Our target is the sulfur carrier subunit of molybdopterin synthase from an Alphaproteobacteria bacterium, and our binder is an antibody Fv with a heavy and a light chain.

The target sequence: MSGSITLTVNLFGAFRGHENGKPLTLSLPHGATLVQARSALKAALNDHPLIDDSALADETQILPEDAVFERDTQLAILPPVCGG

The starting antibody: VH: QVQLVQSGAEVKKPGASVKVSCKASGYTFTDYEIHWVRQAPGQGLEWMGTIDPESGGTNYAQKFQGRVSMTRDTSTSTVYMELSSLRYEDTAVYYCARTPPYEDSDGRLYDGIGLAYWGQGTLVTVSS VL: QSVLTQPASVSGSPGQSITISCTGTSSDSIFMQFVSWYQQHPGKAPKLMIYEVSKRPSGVSSRFSGSKSGNTASLTISGLQAEDEADYYCFSVIGLAIYVFGGGTKLTVL

This is the structural model for those sequences.
């Protein structure tokens, strides 16, 4: 019954340089974790240095560390603030 | 205090270019995007584009693609918006604006979405 | 042309509550969580009143509140005062991370 899910990741701030700002599409197993999603994002964004500290948000909130993805989901990725 | 100070008013002829500056202070310049917004006399607000000061990456409204260029100088904490091939309808007040912080439950801050801090505006008049 | 639709005008009497709507398309639902609202008095720069749908910046009166339902965001002003007479704009991200203002709403306090 489980197959793959699609995450559509909208790029903001420092992430906009990839593919002229078009959203990224990631194909992941059903039940993929946030850690797995970040790993896929790193691969797609050529190990962009801000990914590990970035916020991933769904329609309502910044996702917690233990989030899992059980269906096709739209996300926004927002870069961290260093100065304060 | 976060502050955005823009260059002074400009009068230009049709076909010319204008470059408006926006100097930022009171925060870490490279942490937040800067947007450019204009308002023609008696009209609503119109989004022109945005620049990420860390990378220099930009995104422009389609209406301005090919005529607008946004740049920054990290050594002076200044962003610039240049609009070329000016027309009479480009007469407007041009604003720069910085994004708000986006805070998670642990108090960590991210570059958010919106226009929290505004420059004072720069009137650009296009006339012959 | 705006993909965020606002009424052109609304009016109310001092002390009343009024609501200004801002409606996007169904494809904008992920981005409506980032809706922000701006107040603009004549000759002045816009001022952020509400961001992330319902958050109020420091210094903005609690008479201003925001909400959303689906692709419609709302700004509510309670206890209407003469100083609230201004233009109000919503702002959001739409597809492909493009930003847009609503067409603006003129609020008149009668």
């Amino acid at each position: 019954m489980s197959g793959s899910i699609t995450l559509t990741v909208n790029l903001f701030g420092a992430f906009r340089g990839h593919e002229n700002g078009k959203p990224l599409t990631l194909s992941l197993p059903h039940g993929a974790t946030l850690v797995q999603a970040r790993s896929a994002l790193k691969a797609a964004l050529n190990d962009h240095p801000l990914i590990d500290d970035s916020a991933l948000a769904d329609e309502t909130q910044i996702l917690p560390e233990d989030a899992v993805f059980e269906r096709d989901t739209q996300l926004a990725i927002l870069p961290p603030v260093c100065g304060g | 205090q976060v502050q955005l100070v823009q260059s002074g008013a400009e009068v230009k002829k049709p076909g010319a270019s204008v470059k408006v500056s926006c100097k930022a202070s009171g925060y870490t310049f490279t942490d937040y995007e800067i947007h450019w917004v204009r308002q023609a006399p008696g009209q609503g607000l119109e989004w022109m584009g945005t620049i990420d000061p860390e990378s220099g990456g930009t995104n422009y409204a389609q209406k301005f693609q090919g005529r607008v260029s946004m740049t920054r100088d990290t050594s002076t904490s200044t962003v610039y918006m240049e609009l070329s091939s000016l027309r009479y309808e480009d007469t407007a007040v041009y604003y720069c604006a910085r994004t708000p912080p986006y805070e998670d439950s642990d108090g960590r801050l991210y570059d958010g979405i919106g226009l929290a801090y505004w420059g004072q505006g720069t009137l650009v008049t296009v006339s012959s | 042309q705006s993909v965020l639709t606002q009424p052109a005008s609304v009016s109310g009497s001092p002390g009343q509550s009024i609501t200004i709507s801002c409606t996007g398309t169904s494809s904008d639902s992920i981005f409506m969580q980032f809706v922000s609202w701006y107040q603009q008095h004549p000759g002045k720069a816009p001022k952020l009143m509400i961001y992330e749908v319902s958050k109020r910046p420091s210094g903005v009166s609690s008479r201003f509140s925001g909400s959303k339902s689906g692709n419609t965001a709302s700004l509510t002003i309670s206890g209407l005062q003469a100083e609230d007479e201004a233009d109000y704009y919503c702002f959001s991200v739409i597809g492909l991370a493009i930003y847009v203002f609503g067409g603006g709403t003129k609020l008149t306090v009668l």

The site spans a loop carrying Phe12 and Gly13, the neighboring Arg16, an acidic stretch around Asp58 and Glu59, and the tail from Leu78 to Gly84. Residues labeled heavy or light belong to the antibody, and all others to the target. Numbering runs sequentially along each chain, without a standard antibody scheme.

Every structure and binding effect we discuss is computed, and none is measured. Each trial modifies the best design so far, which we call the template, and is compared with it.

## Trial 1: heavy 28 and 52

We begin by changing heavy threonine 28 to leucine and heavy aspartate 52 to leucine, and computed binding stays about level. In the template, heavy Thr28 in CDR-H1 rests against Gly83, and heavy Asp52 in CDR-H2 against Gly13. Heavy Leu28 finds no lasting partner, while heavy Leu52 only grazes Arg16. Heavy Glu33 also loses its hold on Gly13, and light Tyr99 its hydrogen bond to Arg16. These losses do not explain the even result, and we keep the starting design.

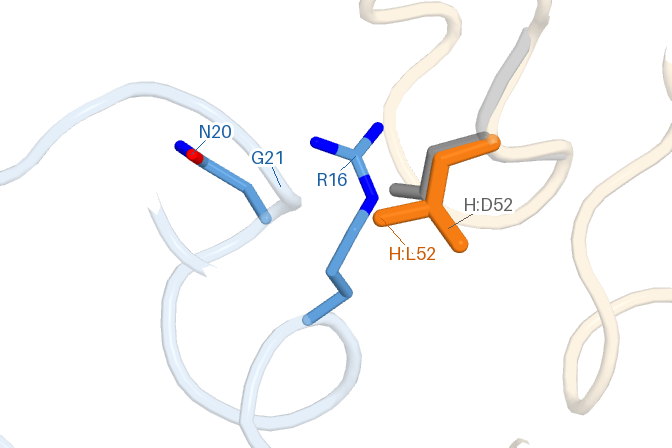
Heavy aspartate 52 to leucine near Arg16, Asn20 and Gly21, with the old binder laid onto the new pose, the old side chain gray, the new one orange and target residues blue. Dashes in these pictures mark polar contacts in a single prediction; the text follows the consensus of the predictions, so the two can differ.

## Trial 2: heavy 109

Heavy leucine 109 to aspartate gives a predicted loss. This CDR-H3 leucine lies against Val81, and their backbones share a hydrogen bond. With aspartate, the complex has no reliable modelled arrangement, so we cannot describe new contacts. A charge may be a poor replacement for a hydrocarbon side chain beside valine. The template stands.

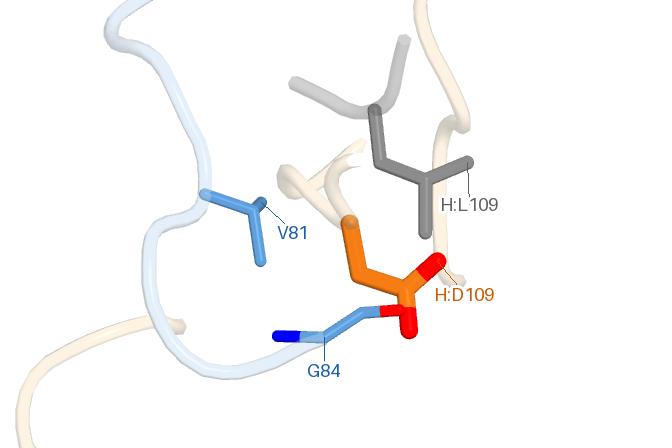
Heavy leucine 109 to aspartate near Val81 and Gly84, with the variant laid onto the earlier design's pose.

## Trial 3: light 96

With light leucine 96 to asparagine, computed binding goes up. In CDR-L3, the leucine leans on Lys22 and Pro23. Asparagine gives up Lys22, keeps Pro23, and forms a hydrogen bond to Asn10 through its own backbone. CDR-L1 engages further too, with light Ser29 meeting Gln74 and light Phe31 reaching Asp58 and Glu59. The smaller polar residue may let both loops settle more closely onto the target. This becomes the template.

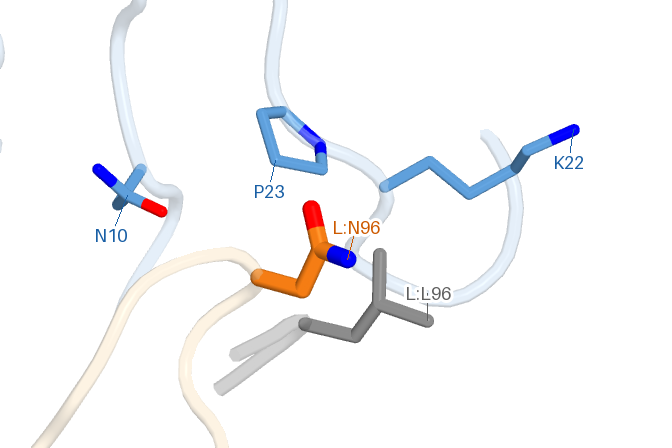
Light leucine 96 to asparagine, with Asn10, Lys22 and Pro23.

## Trial 4: light 93

Next comes light valine 93 to leucine, and the predicted loss is large. The valine, also in CDR-L3, sits against the ring of Phe12. The leucine variant yields no trustworthy pose, so any explanation is tentative. Light Ala97 and light Tyr99 also gather around that ring, and a longer side chain may crowd them. We keep the valine.

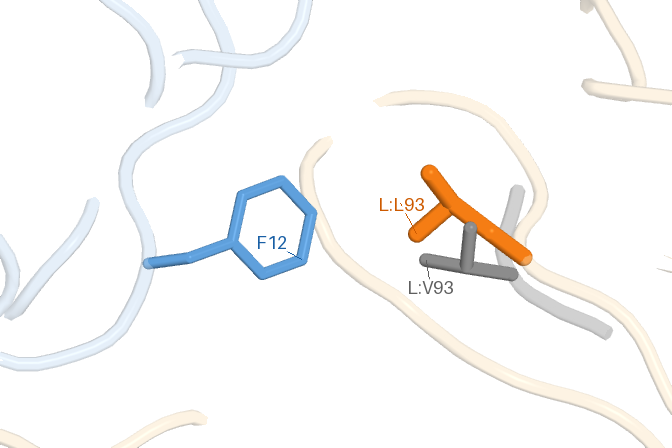
Light valine 93 to leucine, with Phe12.

## Trial 5: heavy 111 and light 99

Here we pair heavy aspartate 111 to glutamine with light tyrosine 99 to aspartate, for a predicted gain. In CDR-H3, heavy Gln111 does what the aspartate does, touching Pro79 and sharing a backbone hydrogen bond with it. In CDR-L3, light Tyr99 contacts Phe12, whereas light Asp99 has no persistent target contact.

So the contacts do not account for the improvement. The pair removes a negative charge beside a nonpolar proline and replaces a bulky ring with a small acid, but this trial cannot separate those effects. Both substitutions enter the template.

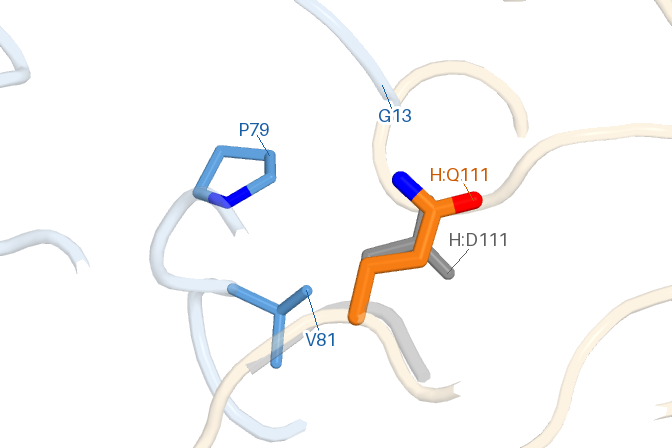
Heavy aspartate 111 to glutamine, with Gly13, Pro79 and Val81.

## Trial 6: light 93

We try light valine 93 to leucine on the updated template, and computed binding is essentially unchanged. Leucine now contacts Phe12 just as valine does. Why is the same substitution so costly in trial 4? Removing the ring of light Tyr99 may have made room, although heavy 111 has changed as well. What a position tolerates evidently depends on the rest of the design. With nothing gained, valine stays.

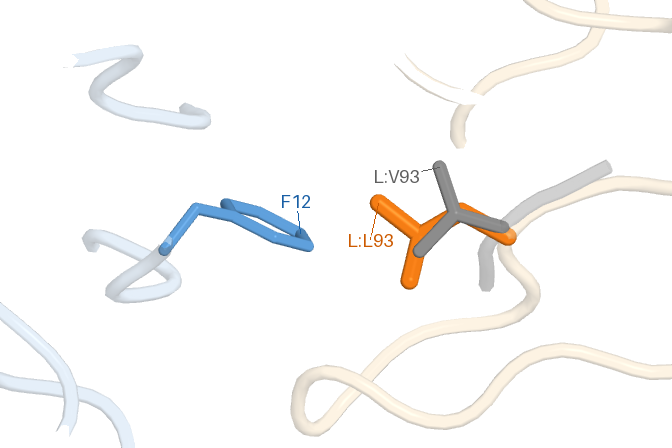
Light valine 93 to leucine on the updated template, with Phe12.

## Trial 7: heavy 32

Changing heavy tyrosine 32 to glutamine raises computed binding. The CDR-H1 tyrosine presses against Val81, which the glutamine merely brushes. Heavy Leu109 also loses its packing against Val81, while heavy Gln111 picks up Gly13. Perhaps removing the ring lets the heavy loops shift toward Gly13, where the absence of a side chain allows a close approach. That is an inference, since the contacts show a trade with no obvious advantage. We carry the glutamine forward.

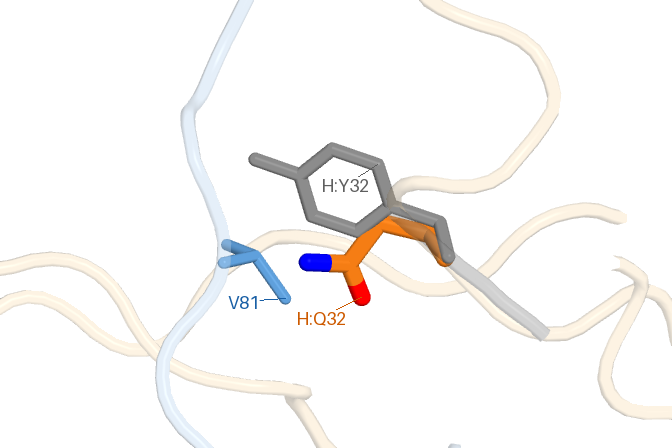
Heavy tyrosine 32 to glutamine, with Val81.

## Trial 8: light 29

Light serine 29 to glycine makes no appreciable difference to predicted binding. In CDR-L1, the serine hydrogen bonds to Glu59 and lies against Gln74. Glycine retains only a faint contact with Glu59. An exposed hydrogen bond competes with water and can be worth little, which may be the case in this template. The serine remains.

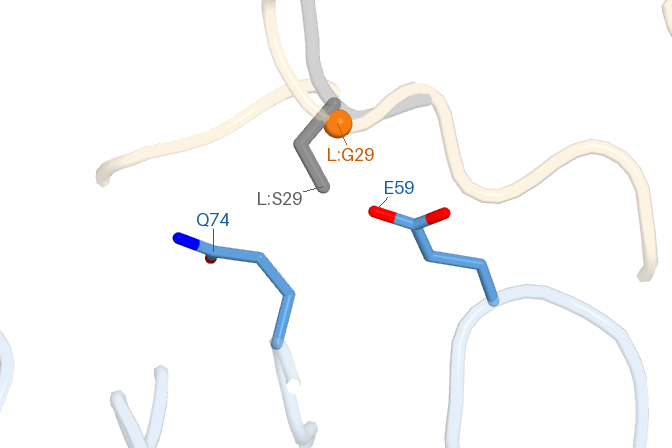
Light serine 29 to glycine, with Glu59 and Gln74.

## Trial 9: light 32

Light methionine 32 to arginine brings a predicted gain. This CDR-L1 position already shares a backbone hydrogen bond with Glu59. Arginine preserves it and adds a salt bridge to the same glutamate. Next door, light Gln33 gains a hydrogen bond to the backbone of Thr60, while heavy Ser55 loses contact with Ala14.

The likely reason for the gain is charge complementarity: a long, positive side chain suits this acidic stretch, and the backbone already holds it in position. The arginine joins the template.

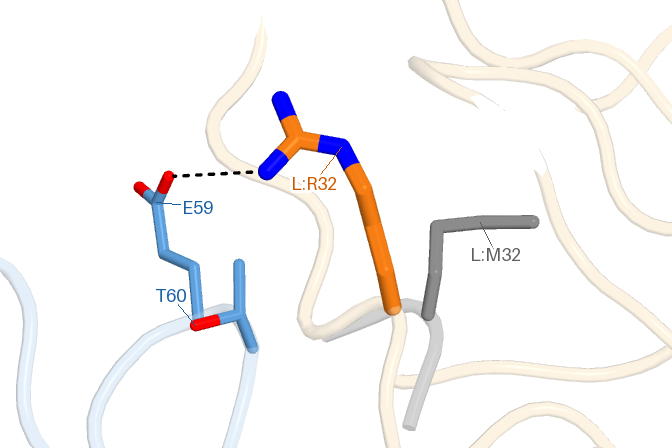
Light methionine 32 to arginine, with Glu59 and Thr60.

## Trial 10: heavy 114 and light 29

Now we combine heavy glycine 114 to alanine with light serine 29 to glycine, and computed binding goes down sharply. Heavy 114, in CDR-H3, makes no sustained target contact as either residue. Light Gly29 gives up both Glu59 and Gln74, and its neighbors loosen: light Phe31 leaves Asp58, light Arg32 loses its backbone bond to Glu59, and light Gln33 loses its bond to Thr60.

Trial 8 makes the alanine a suspect, since glycine permits backbone shapes that alanine resists. But that trial's template lacks light Arg32, and the serine may matter more now. We cannot assign the blame, and we adopt neither substitution.

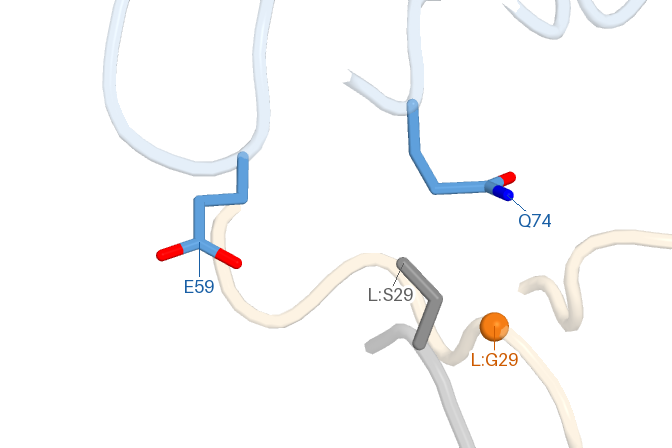
Light serine 29 to glycine, with Glu59 and Gln74.

## Trial 11: light 99

Light aspartate 99 to tyrosine restores a starting residue, at a large predicted loss. The tyrosine regains Phe12, which the aspartate does not steadily touch. However, heavy Ile113 loses Leu78, and light Ser29 loses its hydrogen bond to Glu59. The ring may be pushing other loops out of place, consistent with the crowding suggested by trials 4 and 6. We keep aspartate, without knowing whether its size or its charge matters more.

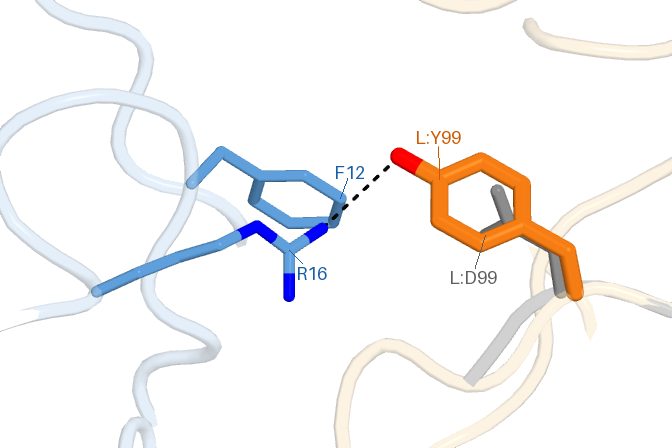
Light aspartate 99 to tyrosine, with Phe12 and Arg16.

## Trial 12: heavy 111

For heavy glutamine 111 to aspartate, computed binding falls steeply. Both residues touch Pro79 and bond to its backbone, but the shorter aspartate does not reach Gly13. Heavy Asp31 gains Cys82 and heavy Gln32 closes on Val81, while light Ser29 releases Glu59 and Gln74, and light Phe31 releases Asp58.

A longer, neutral amide seems to fit between Gly13 and Pro79 better than a carboxylate, which is costly to shield from water. Glutamine stays, and we now see that each substitution from trial 5 matters in this template.

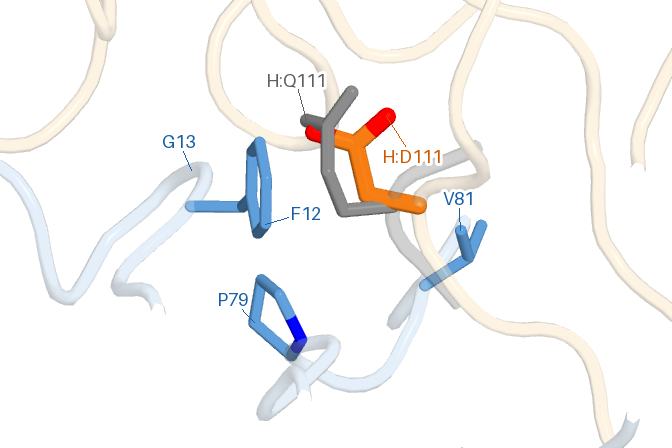
Heavy glutamine 111 to aspartate, with Phe12, Gly13, Pro79 and Val81.

## Trial 13: heavy 110

A large predicted loss follows heavy tyrosine 110 to histidine. From CDR-H3, the tyrosine spans Ser54, Ala55, Leu78, Pro79 and Pro80. Histidine keeps Ser54 and Ala55 but misses the leucine and the prolines, and a new contact between heavy Asp31 and Cys82 does not compensate. Proline rings stack well against broad aromatic faces, and histidine is probably too small and polar for this surface. The template keeps its tyrosine.

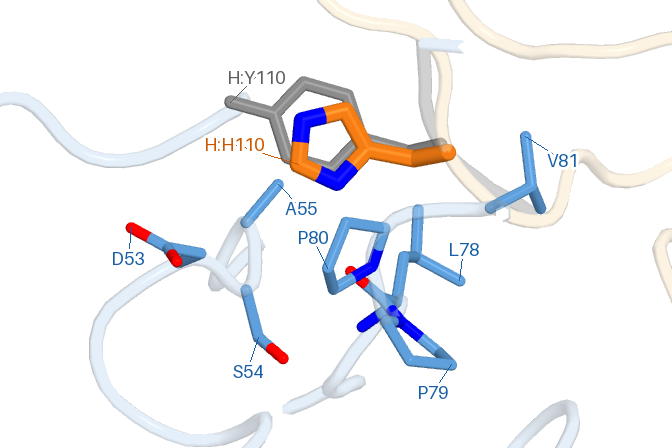
Heavy tyrosine 110 to histidine, with Asp53, Ser54, Ala55 and Leu78 through Val81.

## Trial 14: heavy 109

With heavy leucine 109 to alanine, computed binding goes down. Both residues make the backbone hydrogen bond to Val81, and heavy Ser55 even regains Ala14, so the contacts leave the loss unexplained. Since aspartate also fares worse here, leucine's nonpolar bulk may support the loop or shelter that bond. We retain it.

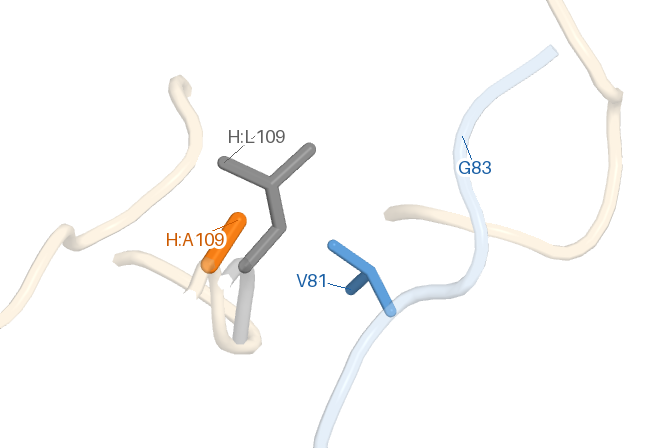
Heavy leucine 109 to alanine, with Val81 and Gly83.

## Trial 15: heavy 27

Heavy tyrosine 27 to aspartate lowers predicted binding. The CDR-H1 tyrosine only skims Gly84, and the aspartate makes no regular contact. Over on the light chain, light Ala97 loses Phe12. The effect may be indirect, because an aromatic residue here often supports the shape of CDR-H1. The template is unchanged.

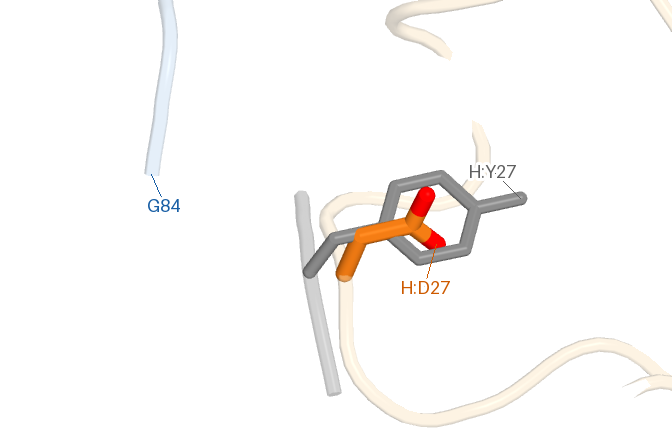
Heavy tyrosine 27 to aspartate, with Gly84.

## What this target wants

The best design overall comes from trial 9. It carries heavy Gln32, heavy Gln111, light Arg32, light Asn96 and light Asp99. Its predicted binding is far better than the start's, and its interface is modelled with confidence.

The final antibody: VH: QVQLVQSGAEVKKPGASVKVSCKASGYTFTDQEIHWVRQAPGQGLEWMGTIDPESGGTNYAQKFQGRVSMTRDTSTSTVYMELSSLRYEDTAVYYCARTPPYEDSDGRLYQGIGLAYWGQGTLVTVSS VL: QSVLTQPASVSGSPGQSITISCTGTSSDSIFRQFVSWYQQHPGKAPKLMIYEVSKRPSGVSSRFSGSKSGNTASLTISGLQAEDEADYYCFSVIGNAIDVFGGGTKLTVL

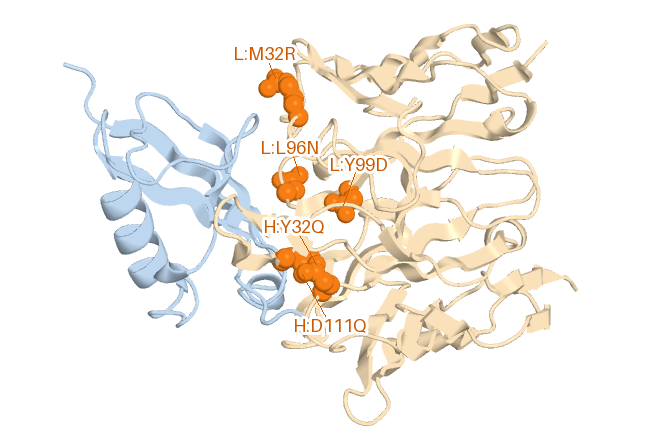
The whole final complex, with the target pale blue, the binder pale orange and the side chains that differ from the start as orange spheres.

Along the target's tail, the predictions favor a broad aromatic ring at heavy 110, a neutral amide at heavy 111, and nonpolar bulk at heavy 109, with backbone hydrogen bonds to Pro79 and Val81. Nearby, they prefer glutamine to tyrosine at heavy 32. At the acidic stretch, they favor a positive side chain at light 32 facing Glu59, and near Asn10, a small polar residue at light 96.

Phe12 is held by the aliphatic light Val93, light Ala97 and heavy Ile113, while Arg16 pairs with heavy Glu33. Of these antibody positions, only light 93 is tested, and extra size brings no predicted benefit.

The predictions argue against restoring tyrosine at light 99, placing aspartate at heavy 27, 109 or 111, shrinking heavy 109 or 110, and combining heavy Ala114 with light Gly29. Around Phe12 especially, they favor leaving the loops room to fit over adding another ring.